Tuning a minibinder against the replication initiation protein RepC

The starting design is a helical minibinder of 83 residues that lays its first and fourth helices against RepC, a replication initiation protein from Erythrobacter donghaensis. The target sequence may be just one domain of that protein.

Target: MTRKEAHLLFTSGREFIPATDDHQDWIIAACDIGKKLNINPRLMAKGFETLGIEQMLWGLHIVQWRVTEGMIDKNAGAYFNGMLRKAQTNELDLDRTIWGIRTEMGLRN

Starting design: MDKEELELLLIFMDAAEEVVEEAKENGETDLTEDELVKKVIKHVKKRIKKKKNKKKLSKLMKKLDAAKIISAILKIMWGFPSN

Computed backbone of the complex, before any changes:
């Protein structure tokens, strides 16, 4: 997932796409999403530890987008925690999740 | 991604949580963002000194804008205005 691809896919979260590919900007963007979604700080730390910086950012973008689209019945933290549980059991594949979202939105180009 | 980069980020988050908890327990609700960042930096440096890889972590911390990253973390924990 590139920043340009994220800009096309996550239309409701463009303000959280980092300006550069520097990991410092990605950490800050992830924290900004976590603040907006009111995700527990300890859960944020667990997310970084489980996913690493790059997948943490894209995982949070997925959550932010699904919340904004009204696809989540429970709070963002609970959804994100479920994502982390899948990652801990090697059942999470964010690239496949993103491809599924892209297909759902009809962005085949 | 560098293993030390992630380890240092987790140290930043742990230190920030500790500083916030101490400030709340002491009733220090008037602390500015700059004051909190300075306190967190002190706690980060103390934690790095206890690590096997302290030289690598110290070098990495000098390359990063630690104050900027810690400020973003504190916005999650302390509730500074985001805009």
């Amino acid at each position: 997932m590139t920043r340009k691809e994220a800009h096309l896919l996550f239309t409701s979260g463009r303000e959280f796409i980092p300006a550069t590919d520097d990991h410092q900007d990605w950490i800050i963007a992830a924290c900004d999403i976590g603040k907006k979604l009111n995700i527990n700080p300890r859960l944020m730390a667990k997310g970084f530890e489980t996913l690493g910086i790059e997948q943490m950012l894209w995982g949070l973008h997925i959550v932010q987008w699904r919340v904004t689209e009204g696809m989540i019945d429970k709070n963002a933290g609970a959804y994100f925690n479920g994502m982390l549980r899948k990652a801990q059991t090697n059942e999470l594949d964010l690239d496949r999740t993103i491809w599924g979202i892209r297909t759902e939105m009809g962005l085949r180009n | 991604m560098d293993k030390e980069e992630l380890e240092l980020l987790l140290i930043f988050m742990d230190a920030a949580e500790e500083v916030v908890e101490e400030a709340k327990e002491n009733g220090e609700t008037d602390l500015t963002e700059d004051e909190l960042v300075k306190k967190v930096i002190k706690h980060v440096k103390k934690r790095i000194k206890k690590k096997k890889n302290k030289k690598k972590l110290s070098k990495l911390m000098k390359k990063l804008d630690a104050a900027k990253i810690i400020s973003a973390i504190l916005k999650i924990m302390w509730g500074f205005p985001s805009n």

On binder helix 1, L6, L9, L10 and M13 cover a largely hydrophobic patch formed by target I27, M44, A45 and F48. At either end, binder E5 hydrogen bonds to target H23 and binder E17 forms a salt bridge with target R42. Helix 4 and the loop before it run from target Q24 past I28 and C31 to P41.

Every structure and outcome here reflects how a prediction model sees the interface, and none is a laboratory measurement. Each candidate is made from, and compared with, the template, meaning the best design so far.

1. L9→Y + L10→A is predicted to weaken binding greatly. In the template, L9 rests on target I27 and F48, and L10 on target A45 and E49. The candidate cannot be placed reliably, so there are no new contacts to read. Crowding by tyrosine and a gap left by alanine are both plausible causes.

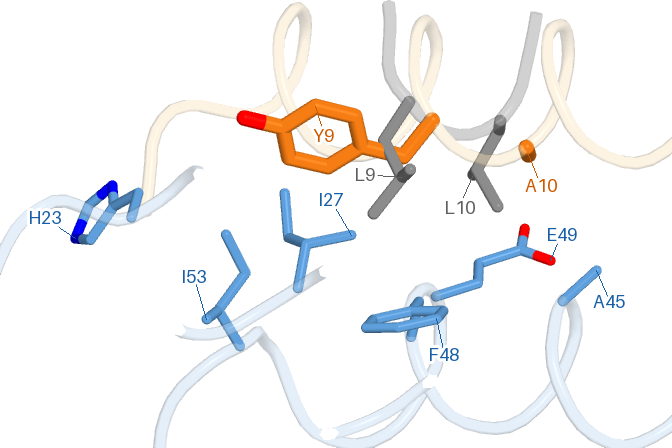
L9→Y + L10→A, with old side chains in gray, new ones in orange and target residues, including I27, A45, F48 and E49, in blue. These views use one predicted model apiece and draw its polar contacts as dashes; the text goes by what most predictions agree on, which may be fewer bonds.

2. With L10→R + K68→M, predicted affinity decreases sharply. R10 leaves target A45 and only grazes E49, while M68 keeps the lysine's contact with target I28. Binder L6 and E17 also lose their packing against target F48 and R42, suggesting that the long, charged arginine unsettles helix 1.

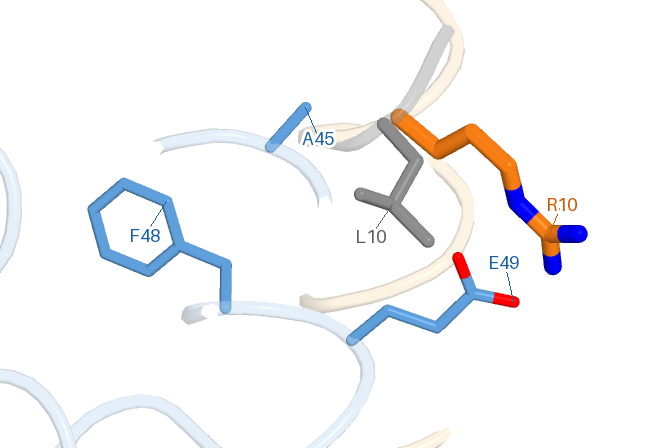
L10→R beside target A45, F48 and E49.

3. L10→I + K68→R leaves predicted affinity about the same. I10 holds target E49 but not A45, and R68 adds a salt bridge to target D25 while staying on I28. Both substitutions preserve the character of the side chain, which may be why they are tolerated. A tie does not replace the template.

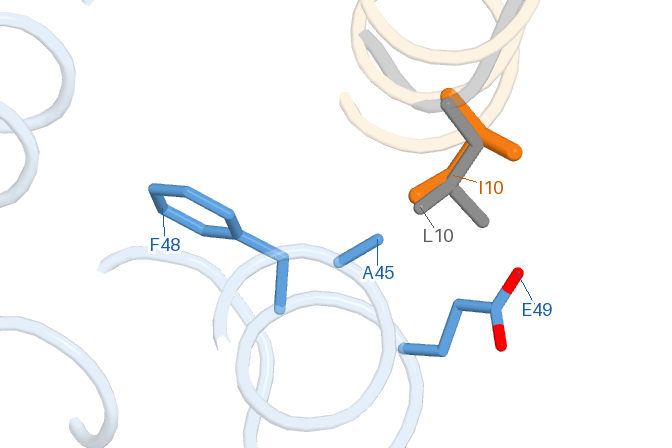
L10→I with target A45, F48 and E49.

4. A large decrease in predicted affinity follows L9→M + E17→S. M9 touches target I27 and F48 just as leucine did, but S17 gives up both the salt bridge and the packing with target R42. Losing that charge pair is the likelier cause, though the two substitutions are not tested separately.

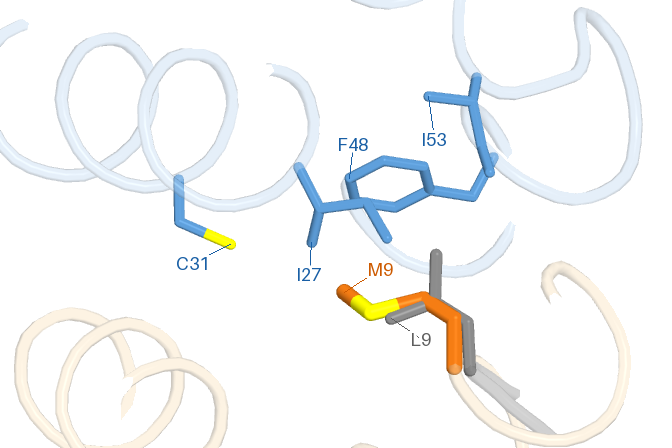
L9→M among target I27, C31, F48 and I53.

5. L6→K + L64→M makes little difference to predicted binding. K6 exchanges packing on target F48 for contact with E49 and a hydrogen bond to its backbone, so a polar interaction may offset a lost hydrophobic one. M64 lies against target Q24 as leucine did.

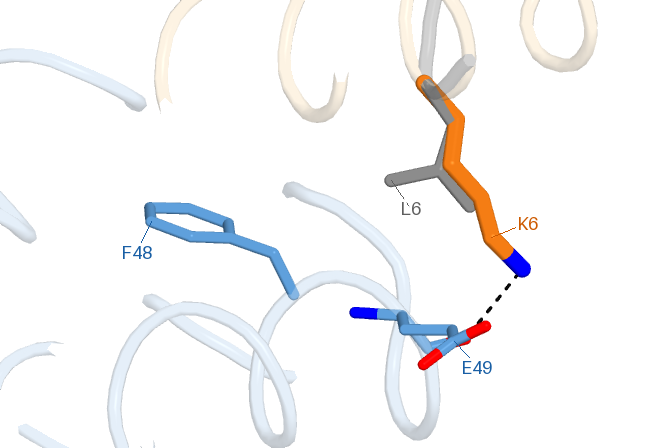
L6→K next to target F48 and E49.

6. M13→A + M77→R is predicted to weaken binding severely. Binder M13 had spanned target M44, A45 and F48, and binder M77 had covered target P41. No dependable arrangement of the new complex emerges. Alanine probably leaves the hydrophobic patch unfilled, and a charge beside the proline may add to the cost.

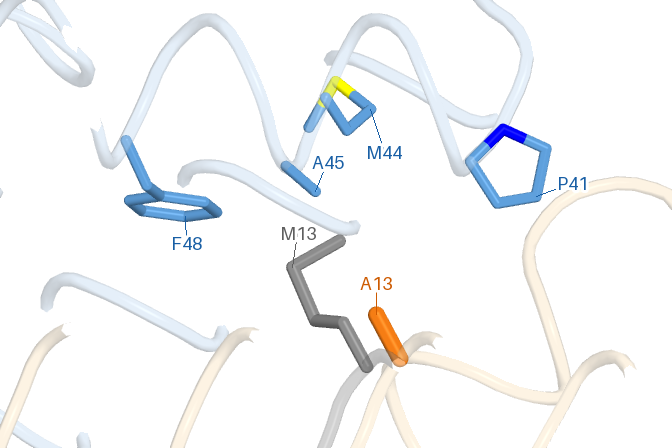
M13→A facing target P41, M44, A45 and F48.

7. Predicted affinity holds steady with D65→H + K75→E. H65 retains the backbone hydrogen bond to target Q24 and also leans against that residue. E75 replaces a backbone hydrogen bond to target K35 with packing and a salt bridge. Charge pairs near solvent often yield little because water competes for both partners, which may apply here.

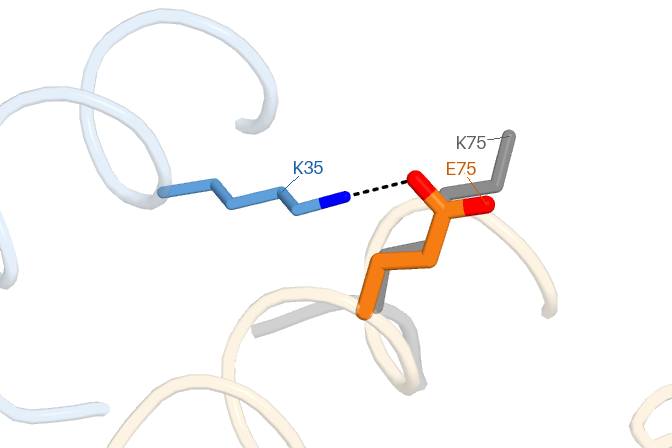
K75→E alongside target K35.

8. For E5→Q + L9→F, predicted affinity decreases steeply. Q5 still hydrogen bonds to target H23 but stops packing on H23 and I53. F9 reaches target C31 as well as I27 and F48, while binder M13 comes off F48 and binder E17 loses its packing on target R42. Together with the first candidate, this suggests that an aromatic ring at position 9 displaces its neighbours.

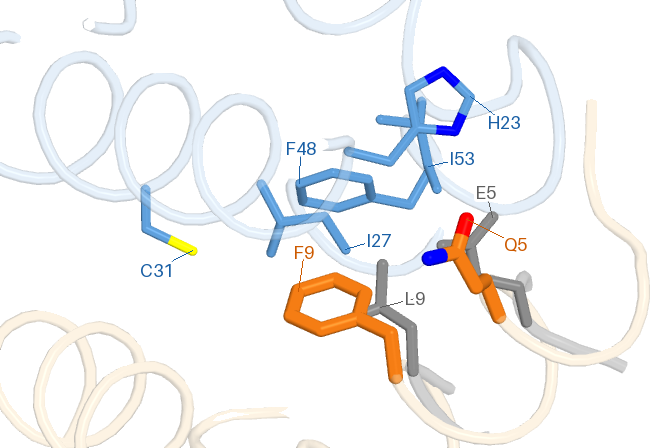
E5→Q + L9→F near target H23, I27, C31, F48 and I53.

9. L9→I + L64→I is predicted to leave binding essentially unchanged. I9 keeps target I27 and F48, and I64 keeps target Q24. Both sites seem to accept different branching in a side chain of the same size. The starting design is still the template.

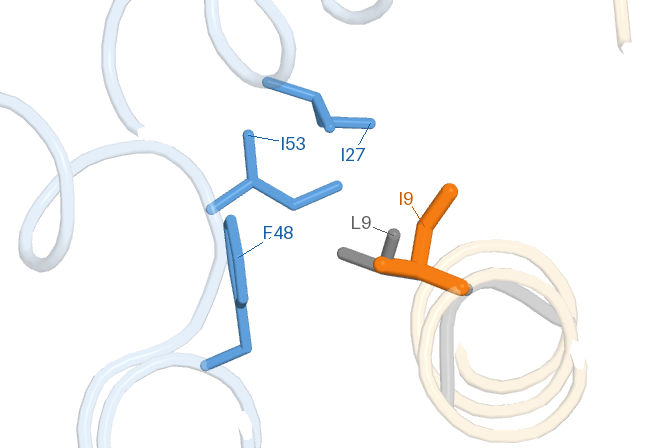
L9→I against target I27, F48 and I53.

10. K68→Q + I73→F is predicted to weaken binding markedly. Q68 stays on target I28 and adds a hydrogen bond to Q24. Binder I73 had only brushed target C31, whereas F73 presses on I27 and C31. Meanwhile binder L64 and A72 lose target Q24 and I28, respectively, so the ring may make its contacts by wedging helix 4 out of position.

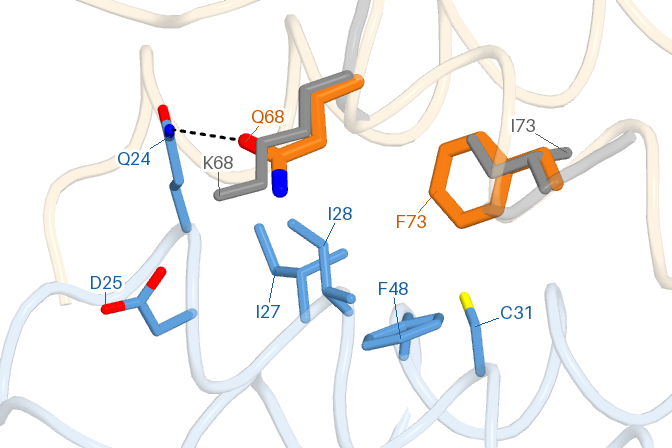
K68→Q + I73→F with target Q24, I27, I28 and C31.

11. M13→F + K75→R is predicted to strengthen binding, and this candidate becomes the template. F13 covers target M44, A45 and F48, as methionine did, and R75 packs against target K35 in place of a backbone hydrogen bond. Binder I69 gains target I28 and binder I76 gains K35, while binder A72 leaves target C31. A broad, rigid ring may fill the hydrophobic patch better than flexible methionine, although the arginine could share the credit.

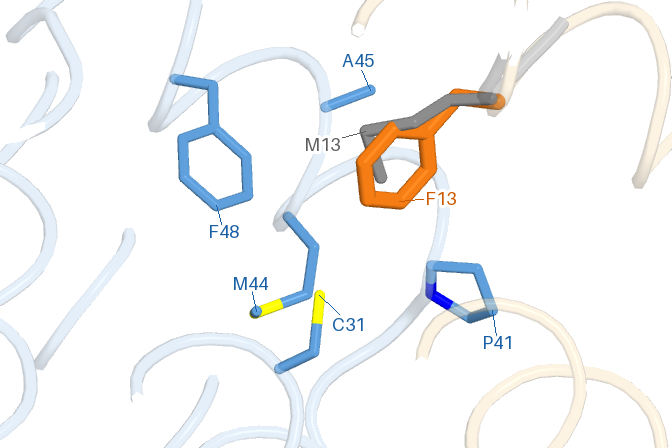
M13→F amid target C31, P41, M44, A45 and F48.

12. With L9→A + I76→V, predicted affinity stays level with the new template. A9 loses target F48 and scarcely reaches I27, while V76 keeps target C31 and P41 but drops K35 and M44. Binder F13 now extends to C31, perhaps compensating for the smaller side chains. Position 9 appears to need little bulk, at least with F13 present.

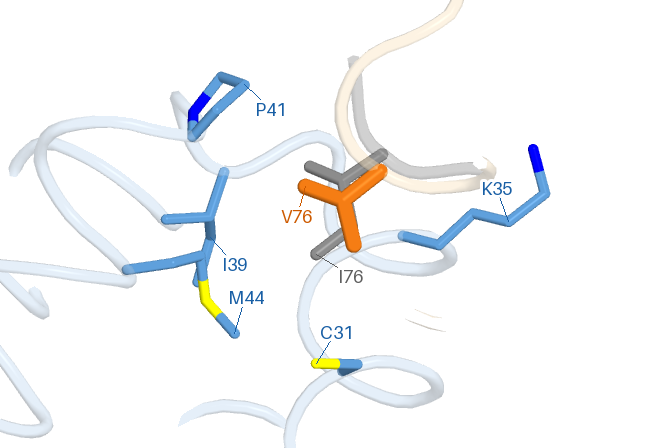
I76→V beside target C31, K35, P41 and M44.

13. E5→Q + E21→D has no clear effect on predicted affinity. Q5 keeps the hydrogen bond to target H23 and the contact with I53, though it no longer packs on H23. The shorter D21 loses the salt bridge that E21 makes to target R42 in this template, so that bridge looks dispensable. The tolerance of Q5 here also points toward F9 as the problem in candidate 8.

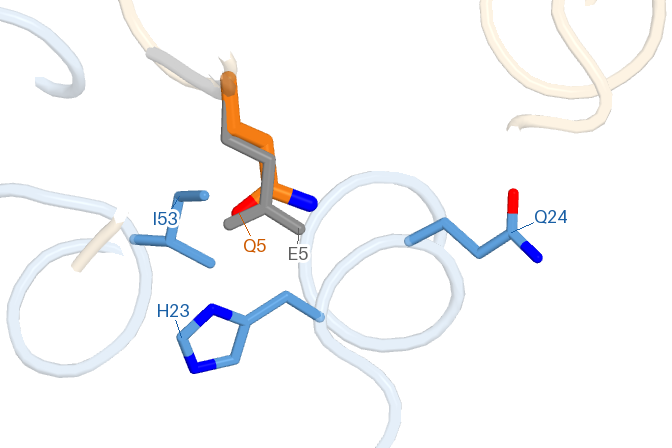
E5→Q near target H23, Q24 and I53.

14. Binding is predicted to be much the same after R47→L + M77→A. Position 47, on binder helix 2, makes no lasting contact with the target as either residue. A77 still touches target P41, which suggests that methionine's length is unnecessary there.

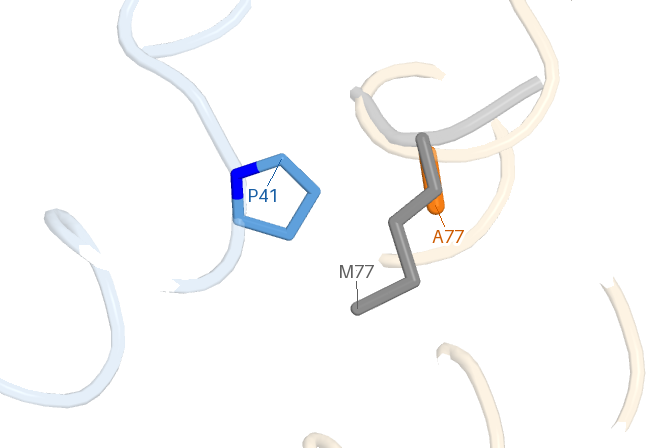
M77→A next to target P41.

15. Predicted affinity decreases with E17→D + D65→E. D17 maintains the salt bridge to target R42 but no longer packs against it, and E65 loses the backbone hydrogen bond to target Q24. The binder shifts, with its I76 picking up target I28 and D32 and its M1 leaving target G52 and I53. Both charges are preserved, so side chain length probably matters at one or both sites.

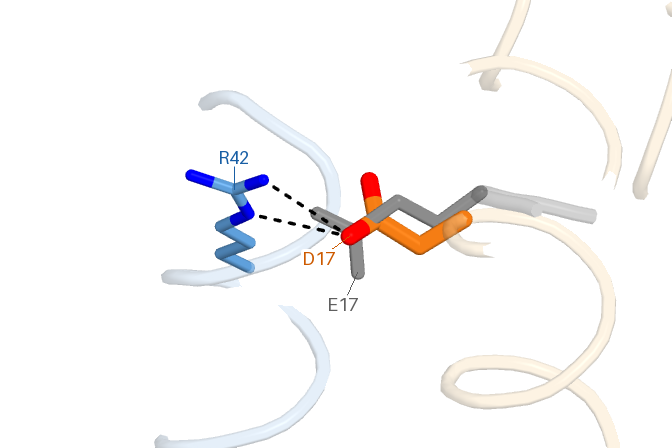
E17→D opposite target R42.

16. F13→L + A72→S brings a large decrease in predicted affinity. L13 retains target A45 but loses M44 and F48, and binder L10 slips off A45. S72 keeps target I28 and adds C31. Reduced coverage at position 13 is the most evident explanation, though a hydroxyl on a nonpolar surface may also be costly.

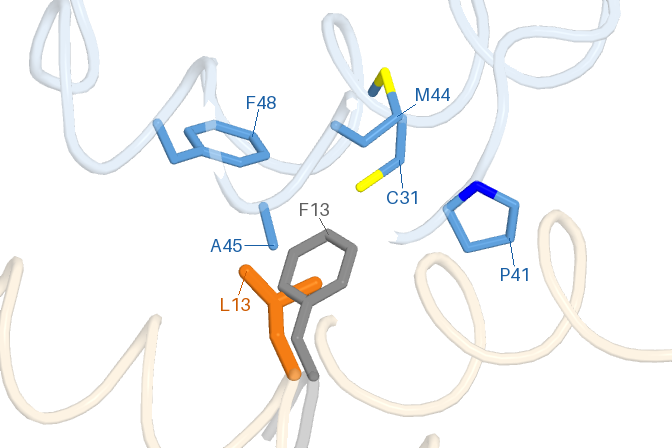
F13→L facing target M44, A45 and F48.

17. L6→K + I76→N is predicted to weaken binding. K6 again leaves target F48 and hydrogen bonds to the backbone of E49. Where I76 sat firmly on target C31, K35, P41 and M44, N76 only skims these residues and their neighbours. Since K6 was tolerated in candidate 5, the polar asparagine in a mostly hydrophobic site is the stronger suspect.

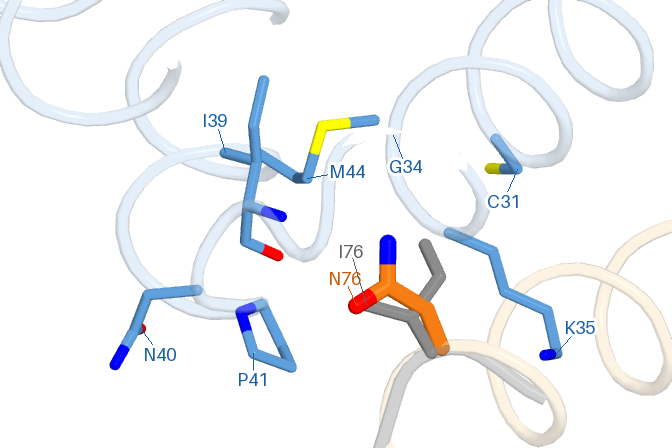
I76→N surrounded by target C31, K35, I39, P41 and M44.

18. Predicted affinity increases with E5→L + L9→T, and both substitutions join the template. L5 gives up the hydrogen bond to target H23 but packs on I27 as well as H23 and I53. The smaller T9 keeps target I27 and F48. Binder D2 now packs on H23 and supplies a hydrogen bond to it, and binder F13 gains target C31, although binder M1 and L6 shed peripheral contacts. Leucine and threonine may share the surface around I27 more comfortably, but their effects cannot be separated.

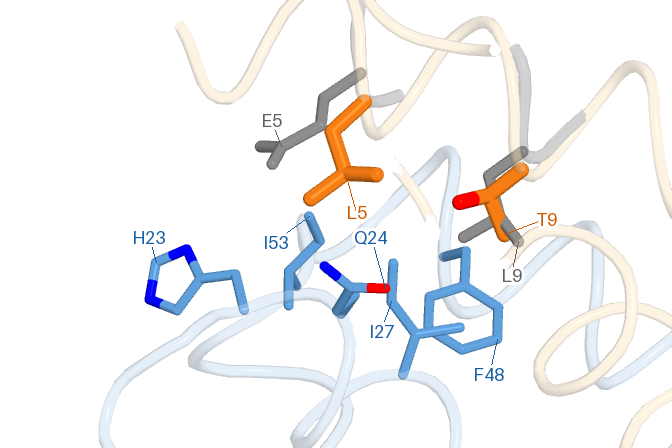
E5→L + L9→T with target H23, Q24, I27, F48 and I53.

19. L5→F + L64→N is predicted to weaken binding. F5 adds target Q24 to the leucine's contacts, and N64 stays against Q24, but binder D2 loses its packing on target H23. The ring may crowd this corner, or position 64 may prefer a hydrophobic residue. The contacts do not settle the question.

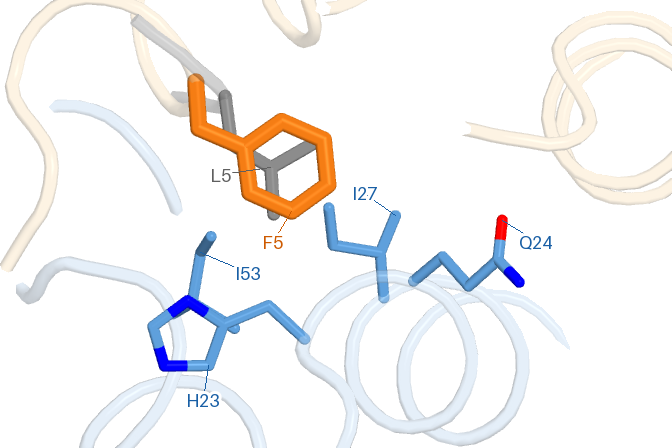
L5→F among target H23, Q24, I27 and I53.

The best design overall is candidate 18, which carries E5→L + L9→T + M13→F + K75→R. Its interface is modelled with confidence, and its predicted affinity is far higher than that of the starting design.

Final design: MDKELLELTLIFFDAAEEVVEEAKENGETDLTEDELVKKVIKHVKKRIKKKKNKKKLSKLMKKLDAAKIISAILRIMWGFPSN

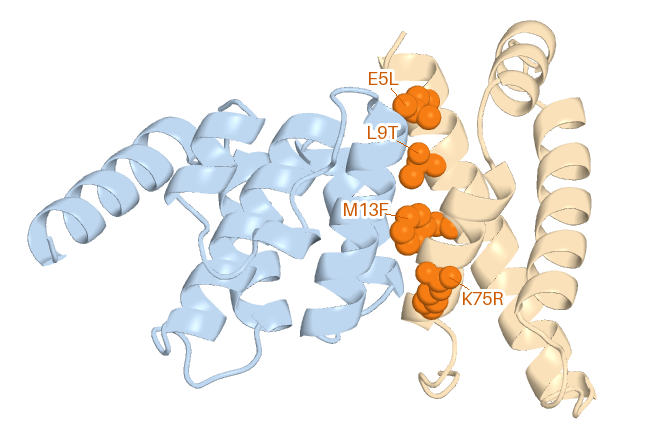
The whole final complex, with the target in pale blue, the binder in pale orange and the side chains that differ from the start as orange spheres.

Against this target, the predictions favor closely fitted hydrophobic packing with polar contacts at its edges. On binder helix 1, they prefer phenylalanine at position 13, over target M44, A45 and F48, and leucine at 5 paired with a compact threonine at 9, around target I27. Binder position 10 suits leucine or isoleucine, and position 17 a glutamate that reaches target R42. On helix 4, position 76 suits a branched hydrophobic residue against target C31 and P41, while binder positions 68, 75 and 77 accept some variety.

Because the substitutions came in pairs, the cautions are inferences. The predictions disfavor aromatic rings at binder positions 9 and 73, and possibly 5, along with alanine or leucine at 13, alanine or arginine at 10, shorter residues at 17 and asparagine at 76. Extra salt bridges at the rim bring no evident gain in predicted affinity, and a bulkier side chain seems to help only where the target has room for it.